A tryptophan set in a β-strand is the most distinctive residue of this site on the 2Fe-2S ferredoxin from Alienimonas. The site also takes in several small hydrophobic side chains, a glycine-rich loop and a helix full of lysines and alanines.

Target sequence: MSESDDLDPKSAKKRDAAAKKAAKLRLTDAAVTVVLCADAKEAGCASASEMKASWKALRNLAKRSEKKGVRIAAVKSACVDVCKFGPLAQVHSARTAATGHGGGAWYGGCDPDTLERILAAHTEGGPEPSECRLDGGALADPDGVIDERARSDEEE

Starting minibinder, 63 residues: SLEERVAEKLGLPPDDIEIFPIGPNNAFALAFDKNDKLNLYLVEYRERDGEIVSIRIRKLELD

Predicted complex (target, then binder):
Amino acid sequence: MSESDDLDPKSAKKRDAAAKKAAKLRLTDAAVTVVLCADAKEAGCASASEMKASWKALRNLAKRSEKKGVRIAAVKSACVDVCKFGPLAQVHSARTAATGHGGGAWYGGCDPDTLERILAAHTEGGPEPSECRLDGGALADPDGVIDERARSDEEE
Amino acid sequence: SLEERVAEKLGLPPDDIEIFPIGPNNAFALAFDKNDKLNLYLVEYRERDGEIVSIRIRKLELD
Repeated sequence: MSESDDLDPKSAKKRDAAAKKAAKLRLTDAAVTVVLCADAKEAGCASASEMKASWKALRNLAKRSEKKGVRIAAVKSACVDVCKFGPLAQVHSARTAATGHGGGAWYGGCDPDTLERILAAHTEGGPEPSECRLDGGALADPDGVIDERARSDEEE
Repeated sequence: SLEERVAEKLGLPPDDIEIFPIGPNNAFALAFDKNDKLNLYLVEYRERDGEIVSIRIRKLELD
């Protein structure tokens, strides 16, 4: 028996379909991944209209970044326990990975303007809105980001 | 393994779970549930000495 011969063909087909769906939704090989927590259920959370505006802005920013050749994977999450700082964004990028700490960067008060500044920092290497950081961290020096942007093969 | 821990939390066979990393301690997981609905999850975990010592899973909106 080989080491991998026990994989049920039904399981292999399900995994292949899931992997293909992830690629179709552009969740793989993104330069930046953003998980937006935008469901206002607690006192002190942003209003429903503010949450919708932030999600719409994130989607539009991702579309604009992709036209420049930098893919952003944007997903929305249900409310977490700390939504009083909402909308919340958890961001993963080369600048968070290079810090050596997992978990990415967490931001609160993520209105459309704040999201634009966050994404510029993670895609272009500028300053992040550090006053919005919830985790006390800082992004790595942007000079280490160059080769990650080269992974977008959509250009001629 | 991460697949086994995620499978335990989700009540699914480990072989049905597709995981791809998004950071050092974070990954996406995709799996069909018992109703054949594909779901997306965020997996946050910690390892110590090669063993997963904590794991949290949150369901994300796929649509």

That tryptophan is target W106. From here on, target residues are labelled as such, and all others belong to the binder. Each candidate modifies the working design, meaning the best design so far. All structures and binding outcomes here are computed, not measured.

## Candidate 1

Q: Does D15G+K59R+E61R raise binding?

A: It doesn't; predicted binding falls. In a binder loop, E61 forms a salt bridge with target K76. R61 keeps the backbone hydrogen bond to that lysine and pairs with target D39, but now two positive charges sit together. G15 also loses packing against target L7, while position 59 only grazes the target either way. Repulsion is a plausible cost, though it isn't tested alone. The starting design stays.

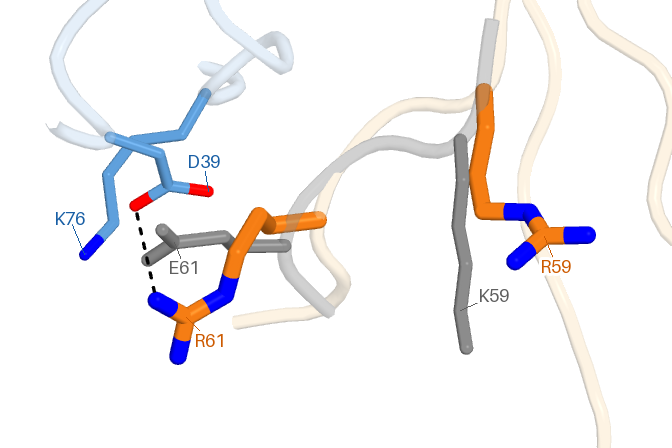
E61R and K59R with target D39 and K76, showing old side chains in gray, new ones in orange and target residues in blue. Each close-up shows one of several predicted models, with close polar atoms joined by dashes; the text follows the consensus of the predictions, so the two can differ.

## Candidate 2

Q: Does E18W strengthen or weaken the complex?

A: It strengthens the modelled complex. On the first strand, E18 makes a salt bridge with target R15. Tryptophan trades that for packing against target K14, R15 and A18. Lysine and arginine have long hydrocarbon stems, which probably give the broad ring a good resting place. Nearby, D36 gains salt bridges to target K10 and K14, although a few other contacts lapse. E18W joins the working design.

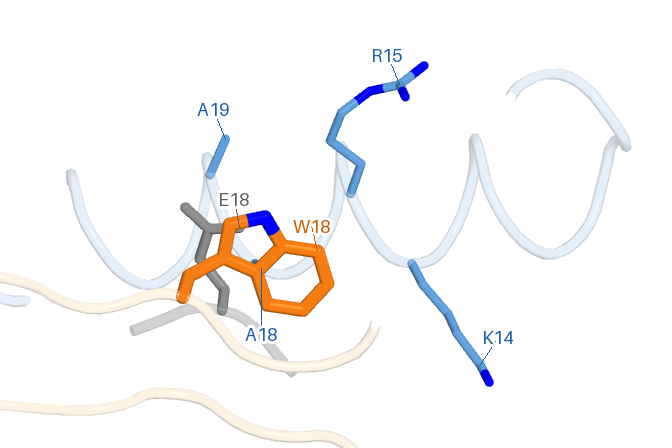
E18W with target K14, R15, A18 and A19.

## Candidate 3

Q: Imagine the working design with D15Y+G23S. How would its affinity compare?

A: Predicted affinity is higher. At the end of the first strand, G23 has no lasting contact, whereas serine rests against target G102 and hydrogen bonds to its backbone. Y15 finds no steady partner, but it removes a negative charge close to target D5. Either change could help, and both carry forward.

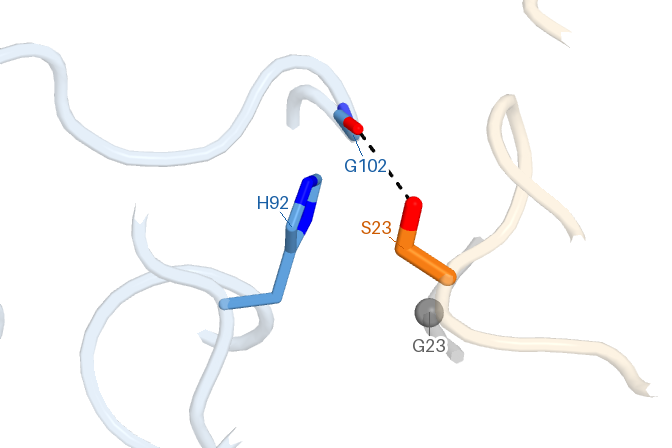
G23S with target H92 and G102.

## Candidate 4

Q: Is N26A+R58V worth pursuing for binding?

A: No, it is predicted to bind worse. On the second strand, N26 lies against target H92 and hydrogen bonds to the backbone of target G102. Alanine hardly reaches either, and S23 loses its hold on that glycine too. On the fourth strand, valine skims a smaller patch than R58 does. New hydrogen bonds from E44 and K59 apparently fail to compensate, and the pair is dropped.

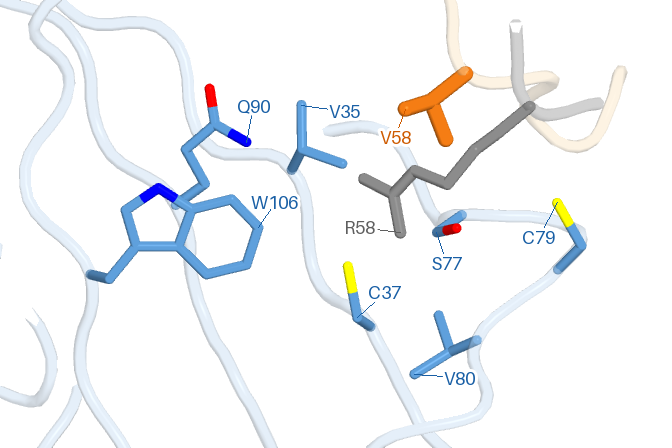
R58V with target V35, C37, S77, C79, V80, Q90 and W106.

## Candidate 5

Q: Does D16G make the binder more or less effective?

A: Less effective, by prediction. Loop residue D16 forms a salt bridge with target K14, and glycine makes no stable contact. The missing charge pair is the likely cause, though a floppier loop may contribute. D16 stays.

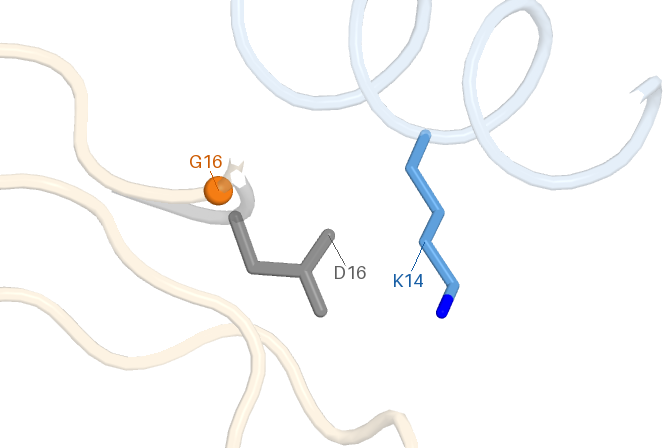
D16G with target K14.

## Candidate 6

Q: Does W18E+N26S+E61S raise binding?

A: It doesn't; predicted binding drops sharply. E18 recovers its salt bridge with target R15 but lacks tryptophan's packing against target K14. S26 hydrogen bonds to target H92 in place of target G102, and S61 keeps the backbone bond to target K76 without the salt bridge. The binder also shifts, and S23 lets go of target G102. Candidate 2 suggests that losing tryptophan explains part of the drop. None of the three is kept.

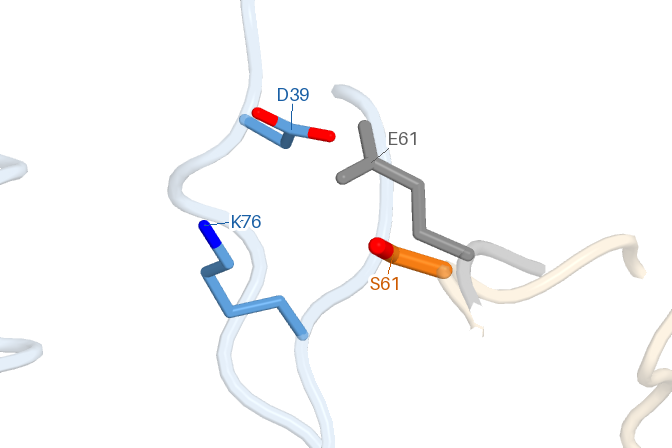
E61S with target D39 and K76.

## Candidate 7

Q: Does F20Y+L38M strengthen or weaken the complex?

A: The pair is predicted to strengthen it. On the first strand, tyrosine covers target A22, L27 and T28, just as phenylalanine does. On the third, methionine keeps leucine's contact with target K21 and also reaches target A17. A longer, flexible side chain may follow the helix surface better, but the credit can't be divided. Both enter the working design.

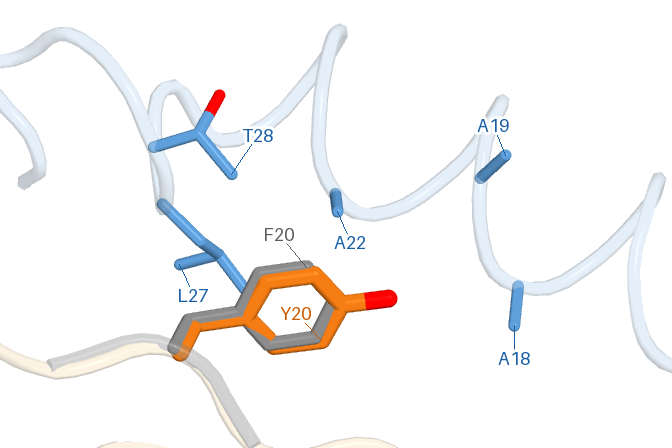
F20Y with target A18, A19, A22, L27 and T28.

## Candidate 8

Q: Suppose the only change is D36E. How would affinity compare?

A: Computed affinity is roughly unchanged. Either acid on this third-strand position forms salt bridges with target K10 and K14. Glutamate adds packing against target K10, while L60 loses touch with target V75. Flexible lysines can probably accommodate either length. D36 stays.

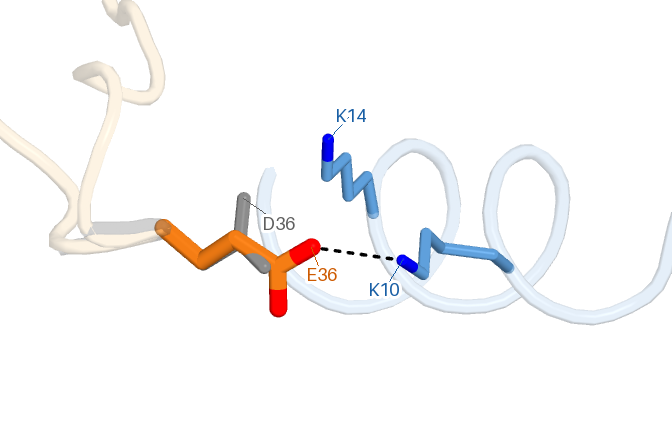
D36E with target K10 and K14.

## Candidate 9

Q: Is Y20L+N26H+L40Q worth pursuing?

A: No, it is predicted to bind far worse. The binder can't be placed reliably on the target, so there are no new contacts to interpret. In the working design, Y20 covers target A22, L27 and T28, N26 hydrogen bonds to target Q90 and G102, and L40 meets target V75. Removing a ring, enlarging a polar residue or making a hydrophobic position polar could each hurt. All three are discarded.

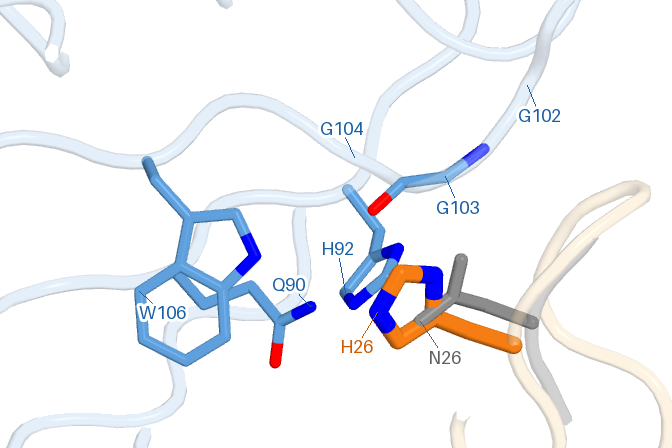
N26H with target Q90, H92, G102, G103, G104 and W106.

## Candidate 10

Q: Does L62F leave the binder more or less effective?

A: It is expected to be less effective. Near the binder's C-terminus, L62 leans on target K21. Phenylalanine keeps that contact and adds target L25, while M38 gains target A18. These contacts don't explain the decline. The working design is unchanged.

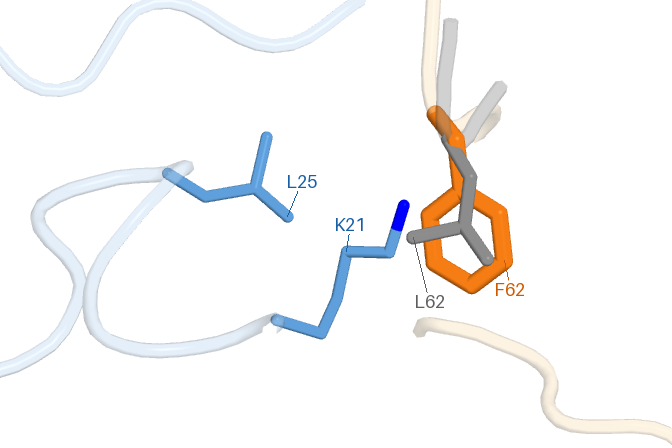
L62F with target K21 and L25.

## Candidate 11

Q: Does E3R+E61H+L62I raise binding?

A: It does, according to the prediction. E61 pairs with target K76 but also sits near the negative charge of target D39. Histidine gives up both the salt bridge and the repulsion, while keeping the packing and backbone bond with target K76. A mostly neutral ring may suit this spot between opposite charges. I62 touches target K21 as leucine does, and position 3, on the binder's helix, has no steady contact either way. No substitution is isolated, and all three carry forward.

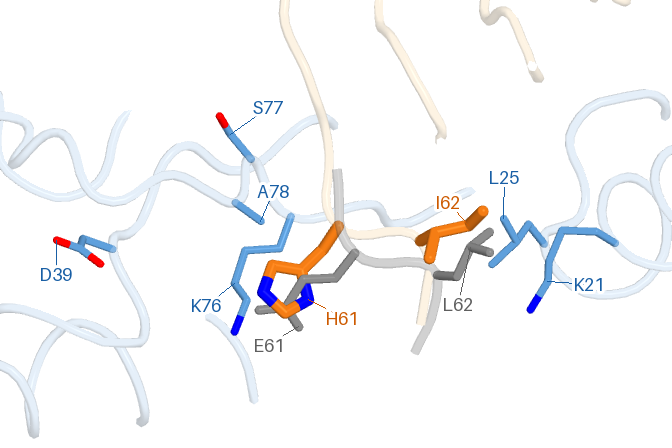
E61H and L62I with target K21, L25, D39, K76, S77 and A78.

## Candidate 12

Q: Does N26A+E47M+D49I strengthen or weaken the complex?

A: Neither, as modelled. A26 loses asparagine's hydrogen bond to target Q90 and most of its contact with target H92. E44 picks up a bond to that same glutamine, which may offset the loss. Positions 47 and 49 make no lasting contact before or after. Nothing is adopted.

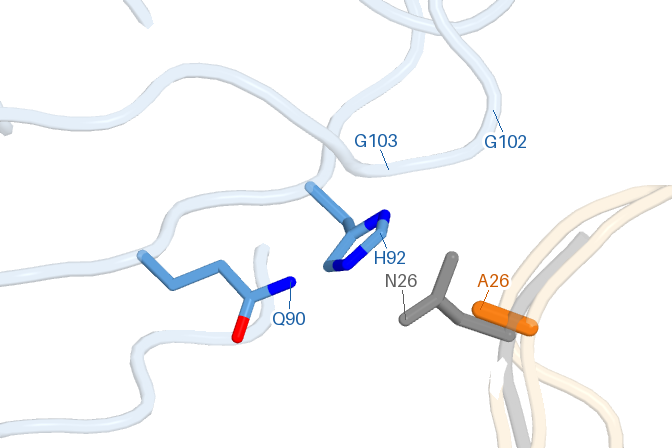
N26A with target Q90, H92, G102 and G103.

## Candidate 13

Q: Picture the working design with E44N+D49I. How would its affinity compare?

A: Predicted affinity is comparable. On the third strand, E44 only brushes target Q90, W106 and I146, and asparagine brushes just the glutamine. Loop position 49 again has no steady partner. N26 loses its bond to target Q90, suggesting that this bond is dispensable. The working design stands.

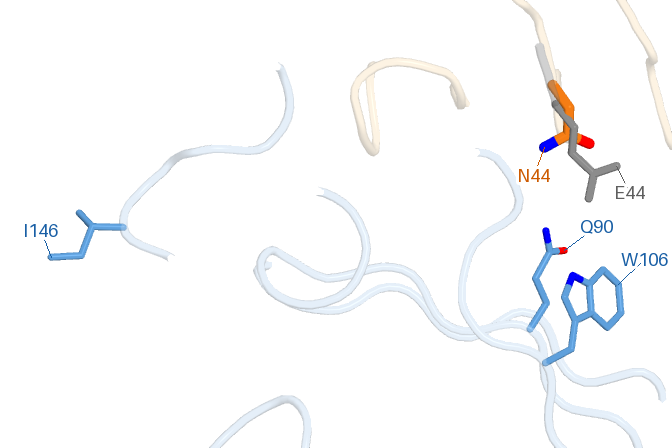
E44N with target Q90, W106 and I146.

## Candidate 14

Q: Is I22A+R46E+L60M worth pursuing for binding?

A: No, computed binding is worse. Alanine removes the first-strand packing of I22 against target T33 and H92. Reversing the charge of R46 breaks its salt bridge with target D143. M60 stays on target S77 but exchanges target V75 for target V35. The first two losses look the likeliest causes, though their shares are unknown. The set is dropped.

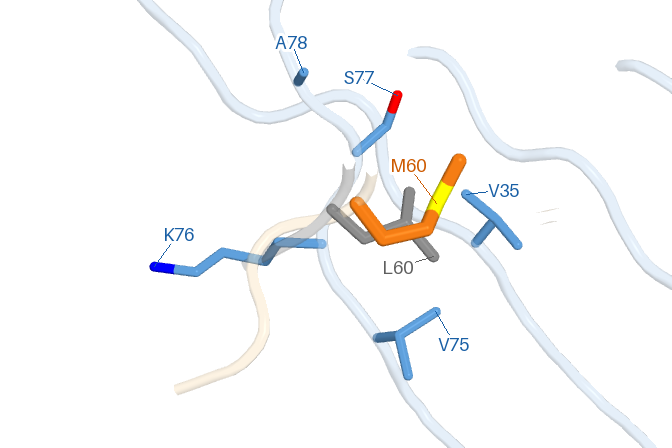
L60M with target V35, V75, K76, S77 and A78.

## Candidate 15

Q: Does N26A+E44N+L60A make the binder more or less effective?

A: It is predicted to be about equally effective. N44 takes over from N26 in hydrogen bonding to target Q90. A60 only skims target V75 and S77, where leucine makes full contact. The binder shifts, bringing L40 onto target L27 and L42 onto target V35, while D36 loses a salt bridge and R58 its hydrogen bonds. Gains and losses seem to balance, and the working design stays.

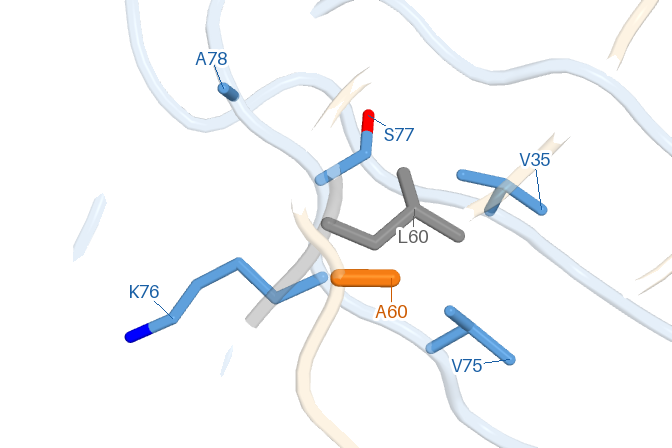
L60A with target V35, V75, K76, S77 and A78.

## Candidate 16

Q: Does D16E+E44R+K59Y raise binding?

A: It doesn't; predicted binding is flat. E16 preserves both the salt bridge and the packing with target K14, consistent with charge mattering more than length here. R44 only grazes target D143, and Y59, like lysine, scarcely meets target S77 and A78. None is kept.

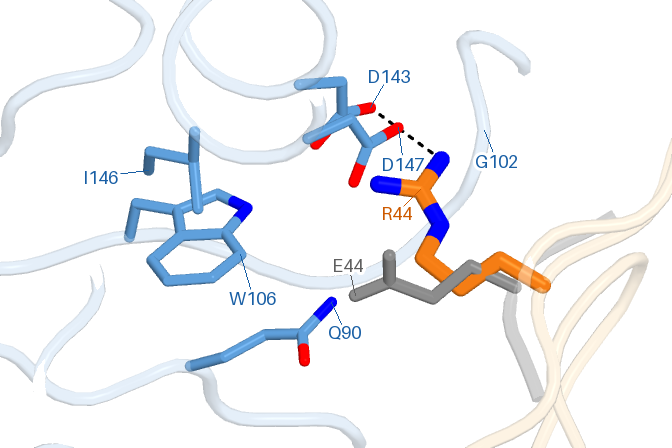
E44R with target Q90, G102, W106, D143, I146 and D147.

## Candidate 17

Q: Does L30W+L60N strengthen or weaken the complex?

A: It greatly weakens the modelled complex. On the second strand, L30 nestles among target A18, K21, A22 and L27. Tryptophan reaches target L25 and hydrogen bonds to the backbone of target A18, but other contacts give way: W18 loses target K14, Y20 loses target L27 and I62 loses target K21. This suggests crowding. N60 also loses target S77 and sets a polar amide against target V75, so either substitution could be responsible. Neither is kept.

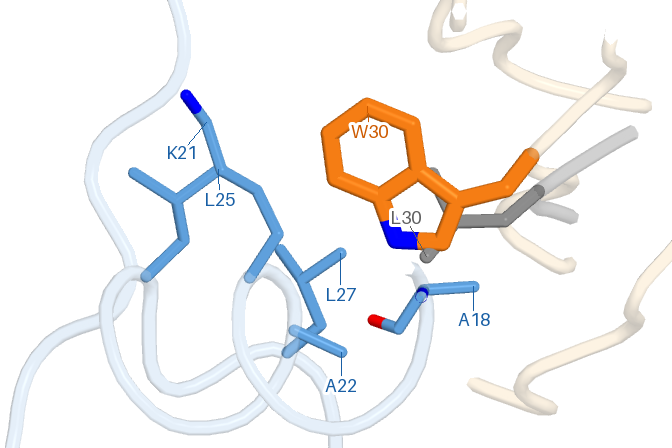
L30W with target A18, K21, A22, L25 and L27.

## The resulting design

The best design overall is candidate 11, which carries E3R+D15Y+E18W+F20Y+G23S+L38M+E61H+L62I. It is predicted to bind far better than the start, and its interface is modelled with confidence.

Final sequence: SLRERVAEKLGLPPYDIWIYPISPNNAFALAFDKNDKMNLYLVEYRERDGEIVSIRIRKLHID

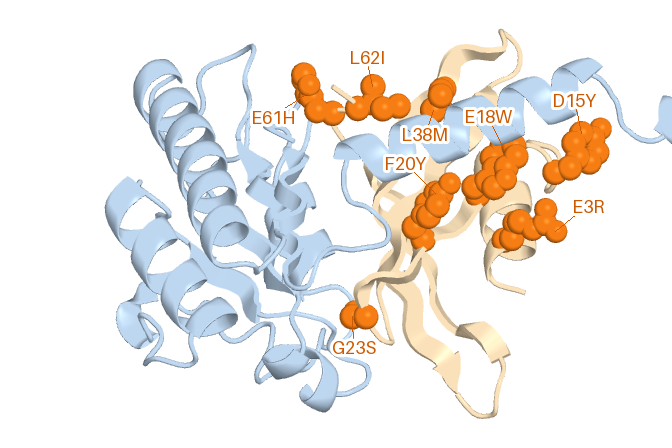
The whole final complex, with the target in pale blue, the binder in pale orange and side chains that differ from the start as orange spheres.

## What this target wants

Along the target helix, the predictions favor hydrophobic packing bordered by acids. Tryptophan at binder position 18 is the one gain shown in isolation. The best design surrounds it with aromatics at 20, 28 and 32, leucine at 30 and methionine at 38, though 28 and 32 are never varied. Aspartate or glutamate at 16 and 36 pairs with the target's lysines.

Across the target's strands and loops, the favored design has isoleucine at 22, small polar residues at 23 and 26, and arginines at 46 and 58. Histidine at 61 bonds through its backbone to target K76. Support for these choices comes from combined substitutions, and positions 26, 44 and 60 tolerate some change.

The predictions argue against glycine at 16 and phenylalanine at 62. Less directly, they discourage arginine at 61, trimming I22 or R58, reversing the charge at 46, and combining a bulky ring at 30 with a polar residue at 60.